# A nanobody against oxalate decarboxylase OxdD

Target, OxdD from Bacillota: MKTERVENMCGGEGHVIIKHILGETELNGKCGLYAEVTLEPGCTLGYHEHHGESETYYILSGEGMYDDNGNSRAVKAGDVTYTPDNCGHGLLNTGLEDLVFMALIIKE

Starting nanobody (the binder), numbered sequentially: QVQLVESGGGLVQAGGTLKLSCAASGSISDLVFMAWYRQAPGKQRELVASIVSDGSTNYADSVKGRFTISKDNAENTLYLRMNSLKPEDTAVYYCKAYRLLVRQFRSYWGQGTQVTVSS

A model of the two together, with the target as the first chain:
Amino acid sequence: MKTERVENMCGGEGHVIIKHILGETELNGKCGLYAEVTLEPGCTLGYHEHHGESETYYILSGEGMYDDNGNSRAVKAGDVTYTPDNCGHGLLNTGLEDLVFMALIIKE
Amino acid sequence: QVQLVESGGGLVQAGGTLKLSCAASGSISDLVFMAWYRQAPGKQRELVASIVSDGSTNYADSVKGRFTISKDNAENTLYLRMNSLKPEDTAVYYCKAYRLLVRQFRSYWGQGTQVTVSS
């Protein structure tokens, strides 16, 4: 399993920590990503759009403000988000603890 | 553009009370999240308390029960009421706001206000 630290991901503030659960071989061209993602307090995963794919977040712990295709709403542990093809999203950690979520990209 | 101006800091004895203010101006209709941070000498800036646009709040464990964050929407002013102050609360306190600008969360900082708690 490979862990990355990405600064200013998708134009966001701070950094994003990505722990890849599956590598390229296991994803087998069917998924773009299956990872555990961590945002430290005040960090953002910048807004970005998906084309030819969808992305699901499953929030494991913490809380945040989620931008759902231009509409913001709160998210917390247990919540699931889904971004369909040709839509975008972003996420801000609004809590005092790490915001940890699973991210899954499914390709068309 | 968002401007944040803090006030209300000062010198206070342990056990005392202060109320910090952060006046927000500019393009403020799309603010989604506001917070107080503090930075003690030689330490990293840390989140103290926050308030989301839906009114929900969060507090660091070190200040729970002593500090209260609130926002006056008519005056566009964020407050931090600090009771039972301790020398450990000595720091520069900063206001931070997040704006959702063109589908990106963007943050803005104030200049800070000094709080000094004497024993």

All structures and changes in binding here come from computation, not experiment.

## CDR1 and the CDR3 flanks

Q: Binder Phe33, in CDR1, rests against target Leu92 and Thr94. Does F33H show enhanced predicted affinity over the starting design?

A: Yes, enhanced, so it becomes the template, the best design so far. His33 keeps both contacts. Elsewhere, binder Lys96 gains a salt bridge to target Glu13, which may help, while binder Ser107 loses its backbone hydrogen bond there.

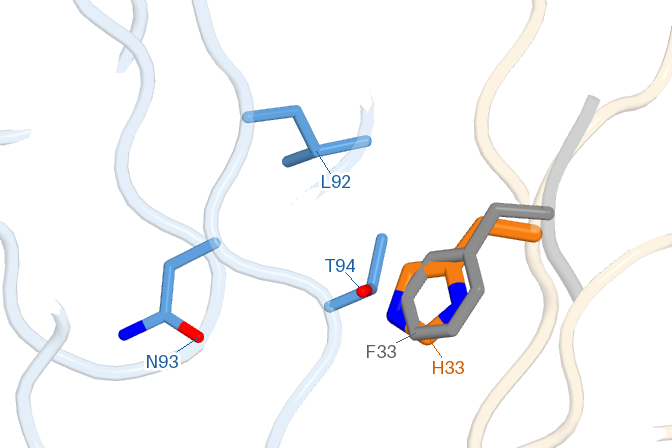
F33H beside target Leu92, Asn93 and Thr94, with the old side chain gray, the new one orange and the target blue. Here and below, any dashes link polar atoms that lie close in one sampled model; the text goes by what most predictions agree on, which may be fewer bonds.

Q: Binder Ser107, in CDR3, still hydrogen-bonds to target Glu13. True or false: S107R is predicted to bind less tightly than the template.

A: True, far less tightly. No reliable binding pose emerges. Arginine could complement glutamate's charge but may be too bulky here.

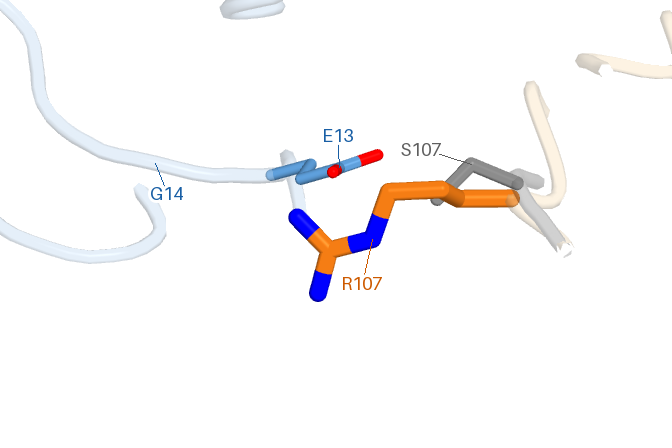
S107R laid onto the earlier pose, near target Glu13 and Gly14.

Q: Binder Tyr98, in CDR3, contacts target Leu92 and Gly42, hydrogen-bonding to the latter's backbone. Does Y98N with S107P, at the Glu13 contact, enhance predicted binding?

A: No, it greatly reduces it, leaving the pose uncertain. Losing either the ring or serine's hydroxyl could be responsible.

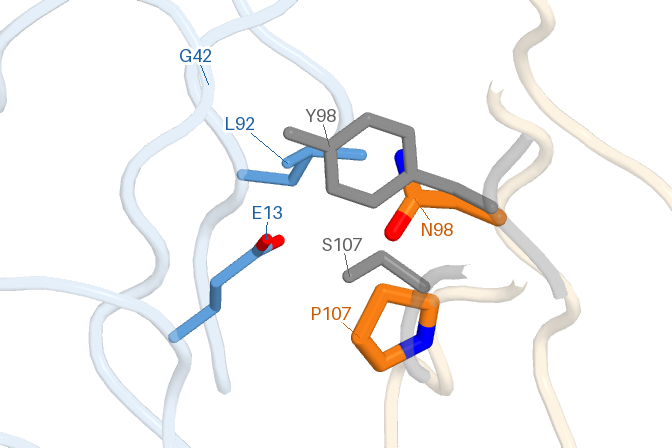
Y98N and S107P with target Glu13, Gly42 and Leu92.

Q: So if I introduce S107L alone, replacing the serine bonded to target Glu13, does predicted binding go down?

A: Yes, it drops steeply, with no dependable pose. Like arginine and proline, leucine lacks the small hydroxyl that Glu13 seems to favor.

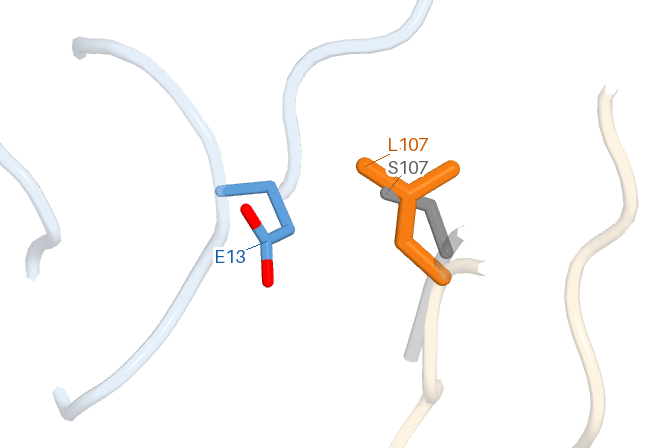
S107L beside target Glu13.

## The middle of CDR3

Q: Binder Tyr98 meets target Gly42 and Leu92, while binder Leu100 touches target Ser72. How does Y98F with L100F fare in prediction?

A: It fares better and becomes the template. Phe98 loses the hydrogen bond but lies against target Glu13, Gly42, Thr44 and Leu92, while Phe100 covers Asp67, Gly70, Asn71 and Ser72. Binder His33 trades its Leu92 contact for a hydrogen bond to Thr94's backbone. Broader packing may outweigh the losses, though neither swap is isolated.

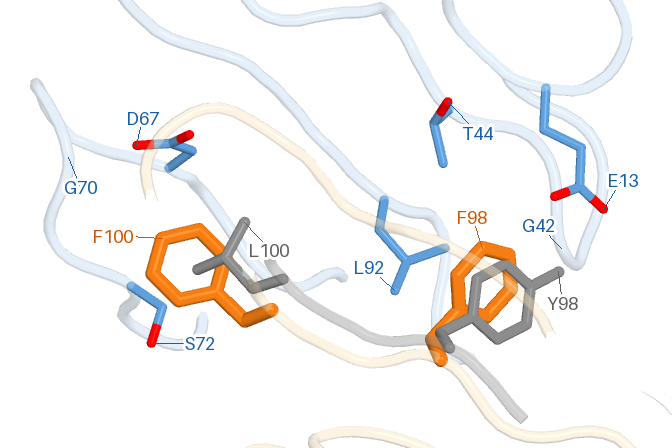
Y98F and L100F with target Glu13, Gly42, Thr44, Asp67, Gly70, Ser72 and Leu92.

Q: Binder Val102 has no steady contact, while binder Phe105 sits against target Met65, Asp67, Leu91 and Leu92. Does V102N with F105Q reduce predicted affinity?

A: Yes, it seems to decrease sharply, and the binder cannot be placed reliably. Polar glutamine probably suits this largely hydrophobic patch poorly, though Asn102 may contribute.

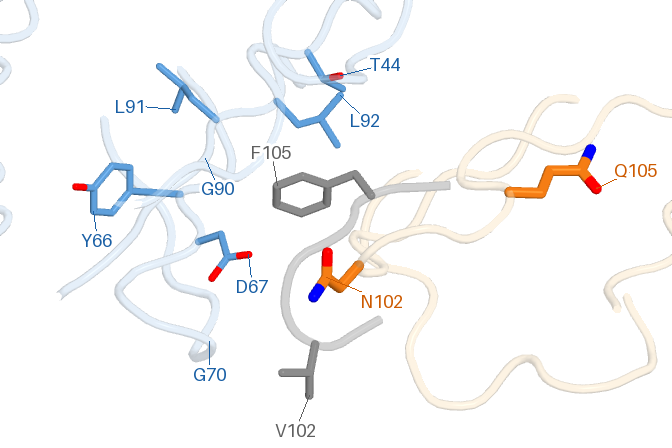
F105Q and V102N laid onto the earlier pose, near target Thr44, Asp67, Gly70, Leu91 and Leu92.

## CDR2 and CDR3

Q: Binder Arg103 touches and hydrogen-bonds to target Tyr47 and forms a salt bridge with Glu49. Does R103Y show enhanced predicted affinity over the template?

A: No, diminished. Tyr103 touches target Tyr47 and Gly70, apparently too little to repay the lost polar bonds. Binder Val52 also slips off target Thr94.

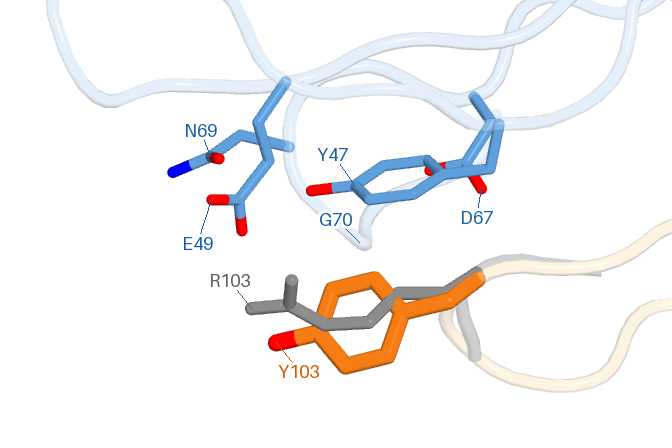
R103Y with target Tyr47, Glu49, Asp67, Asn69 and Gly70.

Q: Binder Asn58, in CDR2, touches target Leu96, and binder Phe98 spans target Glu13, Gly42, Thr44 and Leu92. True or false: N58L with F98V is predicted to bind less tightly.

A: True, much less tightly, without a trustworthy pose. Valine may be too short to replace the ring, or Leu58 may fit badly.

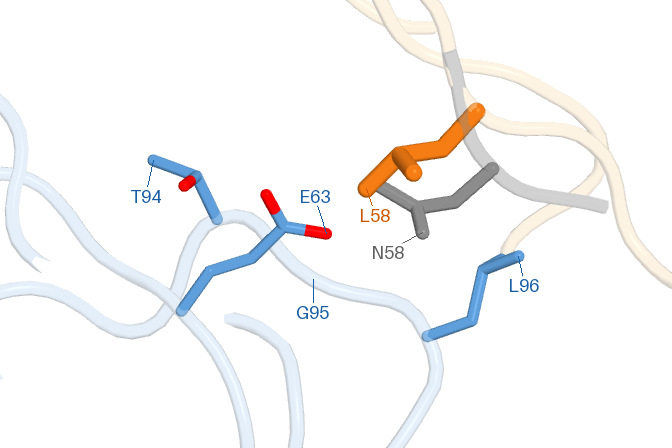
N58L near target Glu63, Thr94, Gly95 and Leu96.

Q: Binder Asn58 contacts target Leu96, and binder Arg103 holds target Tyr47 and Glu49. Does N58G with R103Y enhance predicted binding?

A: Yes, it enhances it, and both swaps enter the template. Gly58 only grazes Leu96. Tyr103 meets target Tyr47, Asn69 and Gly70 and adds a backbone hydrogen bond to Asp67. Since R103Y alone did worse, Gly58 makes the difference in this pairing, perhaps by letting the binder settle differently.

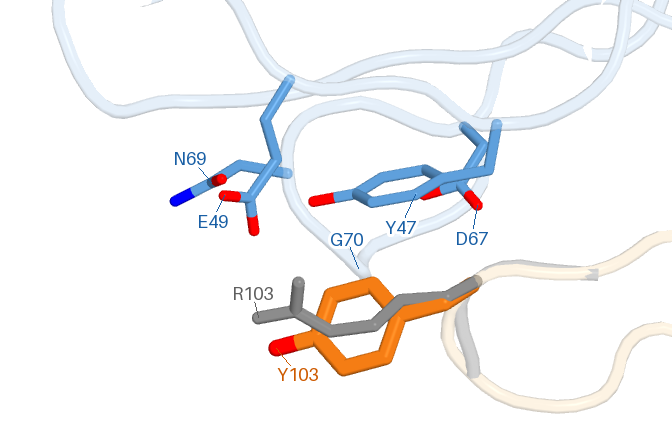
R103Y with target Tyr47, Glu49, Asp67, Asn69 and Gly70.

Q: Binder Ser50, in CDR2, hydrogen-bonds to target Thr94's backbone, and binder Tyr103 contacts target Tyr47, Asp67, Asn69 and Gly70. So if I introduce S50I and Y103L, does predicted binding go down?

A: Yes, it drops heavily, and the pose is unresolved. Isoleucine cannot make serine's hydrogen bond and leucine lacks tyrosine's flat ring; either could matter.

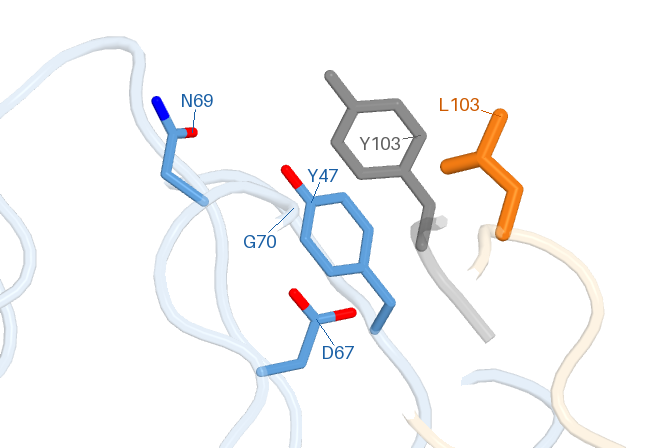
Y103L laid onto the earlier pose, near target Tyr47, Asp67, Asn69 and Gly70.

Q: Binder Phe100 covers target Asp67 and Gly70 through Ser72, while binder Tyr103 reaches target Tyr47, Asp67, Asn69 and Gly70. How does F100Y with Y103L fare in prediction?

A: It fares far worse. Tyr100 hydrogen-bonds to Asp67 and Gly70's backbone but leaves Asn71 and Ser72, and Leu103 retains only Tyr47. The new bonds seem not to offset the lost packing, although the step cannot separate the swaps.

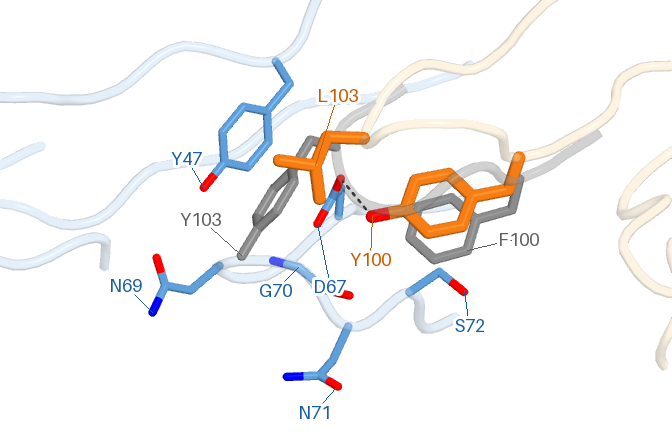
F100Y and Y103L with target Tyr47, Asp67 and Asn69 through Ser72.

Q: Binder Phe98 lies against target Glu13, Gly42, Thr44 and Leu92, and binder Val102 now touches target Gly70. Does F98K with V102P reduce predicted affinity?

A: Yes, it seems to decrease greatly. Lys98 forms a salt bridge with Glu13, hydrogen-bonds to Thr44 and keeps Leu92, while Pro102 still touches Gly70. Polar bonds may be a poor substitute for the ring, or proline may strain the loop.

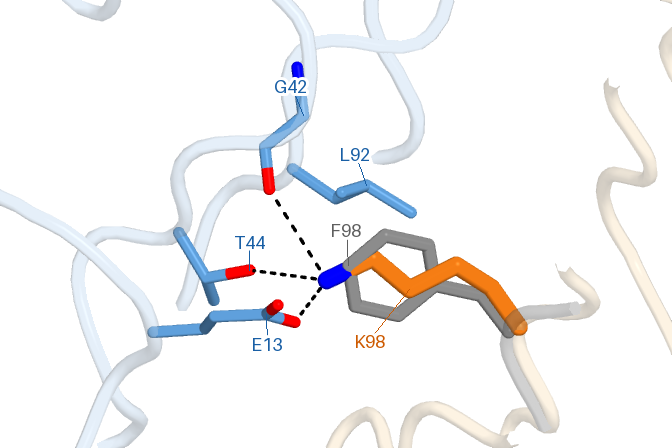
F98K with target Glu13, Gly42, Thr44 and Leu92.

## Around the three loops

Q: Binder Leu31, in CDR1, has no lasting target contact. Does L31I show enhanced predicted affinity over the template?

A: Yes, enhanced, and it is carried forward. Ile31 makes no steady contact either, so the contacts do not explain the gain.

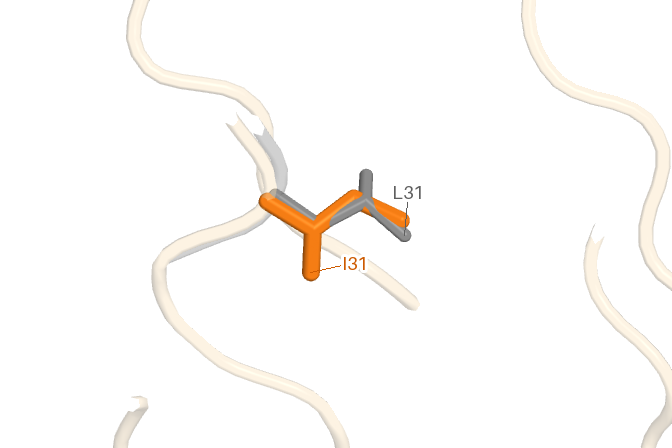
L31I, with no target residue close enough to draw.

Q: Binder Phe100 covers target Asp67 and Gly70 through Ser72, and binder Ser107 bonds to target Glu13. True or false: F100D with S107R is predicted to bind less tightly.

A: True, by a wide margin, with no convincing pose. Asp100 may repel Asp67, but S107R was already very costly alone, so the aspartate's share is unknown.

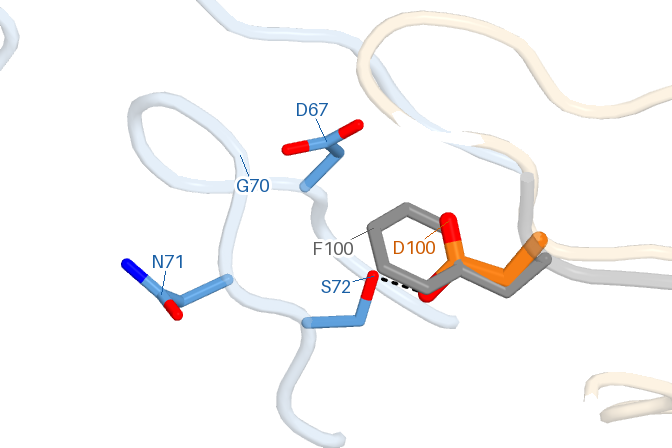
F100D near target Asp67, Gly70, Asn71 and Ser72.

Q: Binder Val52, in CDR2, just brushes target Met65 and Thr94. Does V52I enhance predicted binding?

A: No, it reduces it. Ile52 rests against Thr94, yet the added contact brings no benefit, possibly because extra bulk disturbs the neighboring fit.

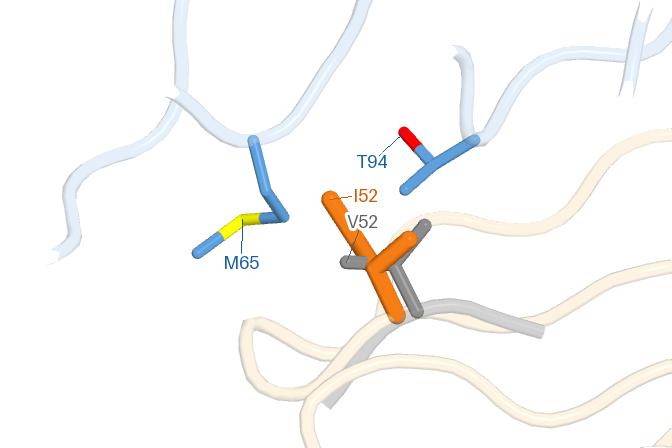
V52I near target Met65 and Thr94.

Q: Binder Phe105 sits against target Met65, Asp67, Leu91 and Leu92. So if I introduce F105L, does predicted binding go down?

A: Yes, it drops sharply, and the pose becomes unreliable. Leucine is hydrophobic too, so this lone swap suggests that the ring's size and shape matter.

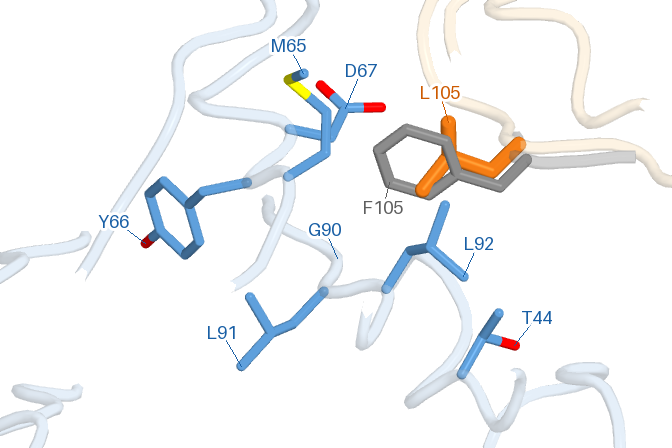
F105L near target Thr44, Met65, Asp67, Leu91 and Leu92.

Q: Binder Leu101 and Arg106, in CDR3, lack steady target contacts. How does L101I with R106I fare in prediction?

A: It fares about equally, so the template stays. Neither isoleucine engages the target, which probably explains the tolerance.

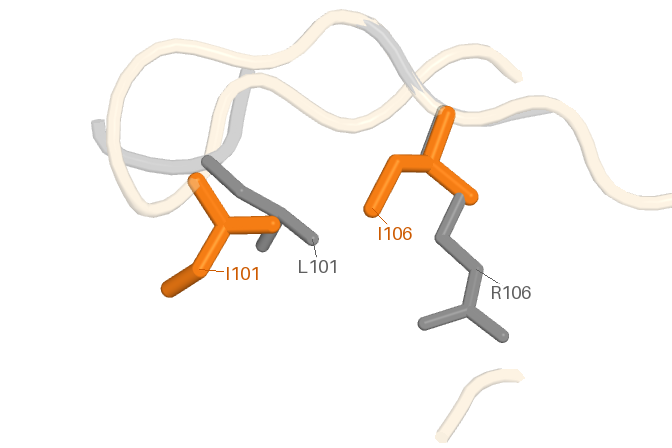
L101I and R106I, with no target residue close enough to draw.

Q: Binder Ser53, in CDR2, only skims target Met65. Does S53N reduce predicted affinity?

A: No, it seems steady, and the template is unchanged. Asn53 touches Met65 just as lightly, suggesting a peripheral position.

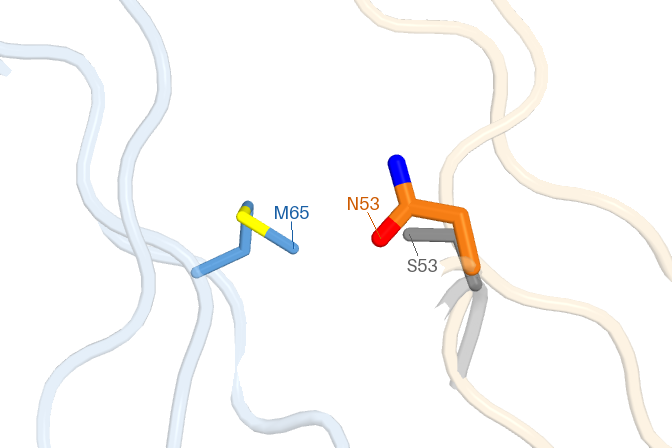
S53N near target Met65.

## The whole interface

The best design carries L31I, F33H, N58G, Y98F, L100F and R103Y. It is predicted to bind far better than the start, with a confidently modelled interface.

Its sequence: QVQLVESGGGLVQAGGTLKLSCAASGSISDIVHMAWYRQAPGKQRELVASIVSDGSTGYADSVKGRFTISKDNAENTLYLRMNSLKPEDTAVYYCKAFRFLVYQFRSYWGQGTQVTVSS

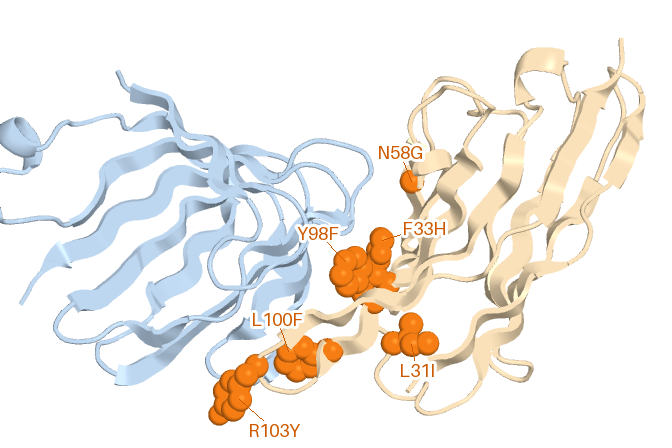
The final complex, with the target pale blue, the binder pale orange and changed side chains as orange spheres.

The predictions favor aromatic rings across the binder's CDR3: Phe98 over target Gly42, Thr44 and Leu92; Phe100 along Asp67 and Gly70 through Ser72; and Phe105 against Met65, Leu91 and Leu92. Tyr103, beside target Tyr47, is favored when paired with Gly58.

Polar contacts complete the interface. Binder Ser107 and Lys96 hold target Glu13, and binder His33 bonds to target Thr94's backbone. Framework Leu47 rests on target Pro41 and Leu96, while binder Ile31 helps for reasons the contacts leave open.

The predictions argue against replacing Ser107, shrinking Phe105 or enlarging Val52. Trading the other rings for aliphatic or charged side chains also looks unfavorable, though that evidence comes from paired swaps. An added hydrogen bond or salt bridge does not by itself promise better predicted binding.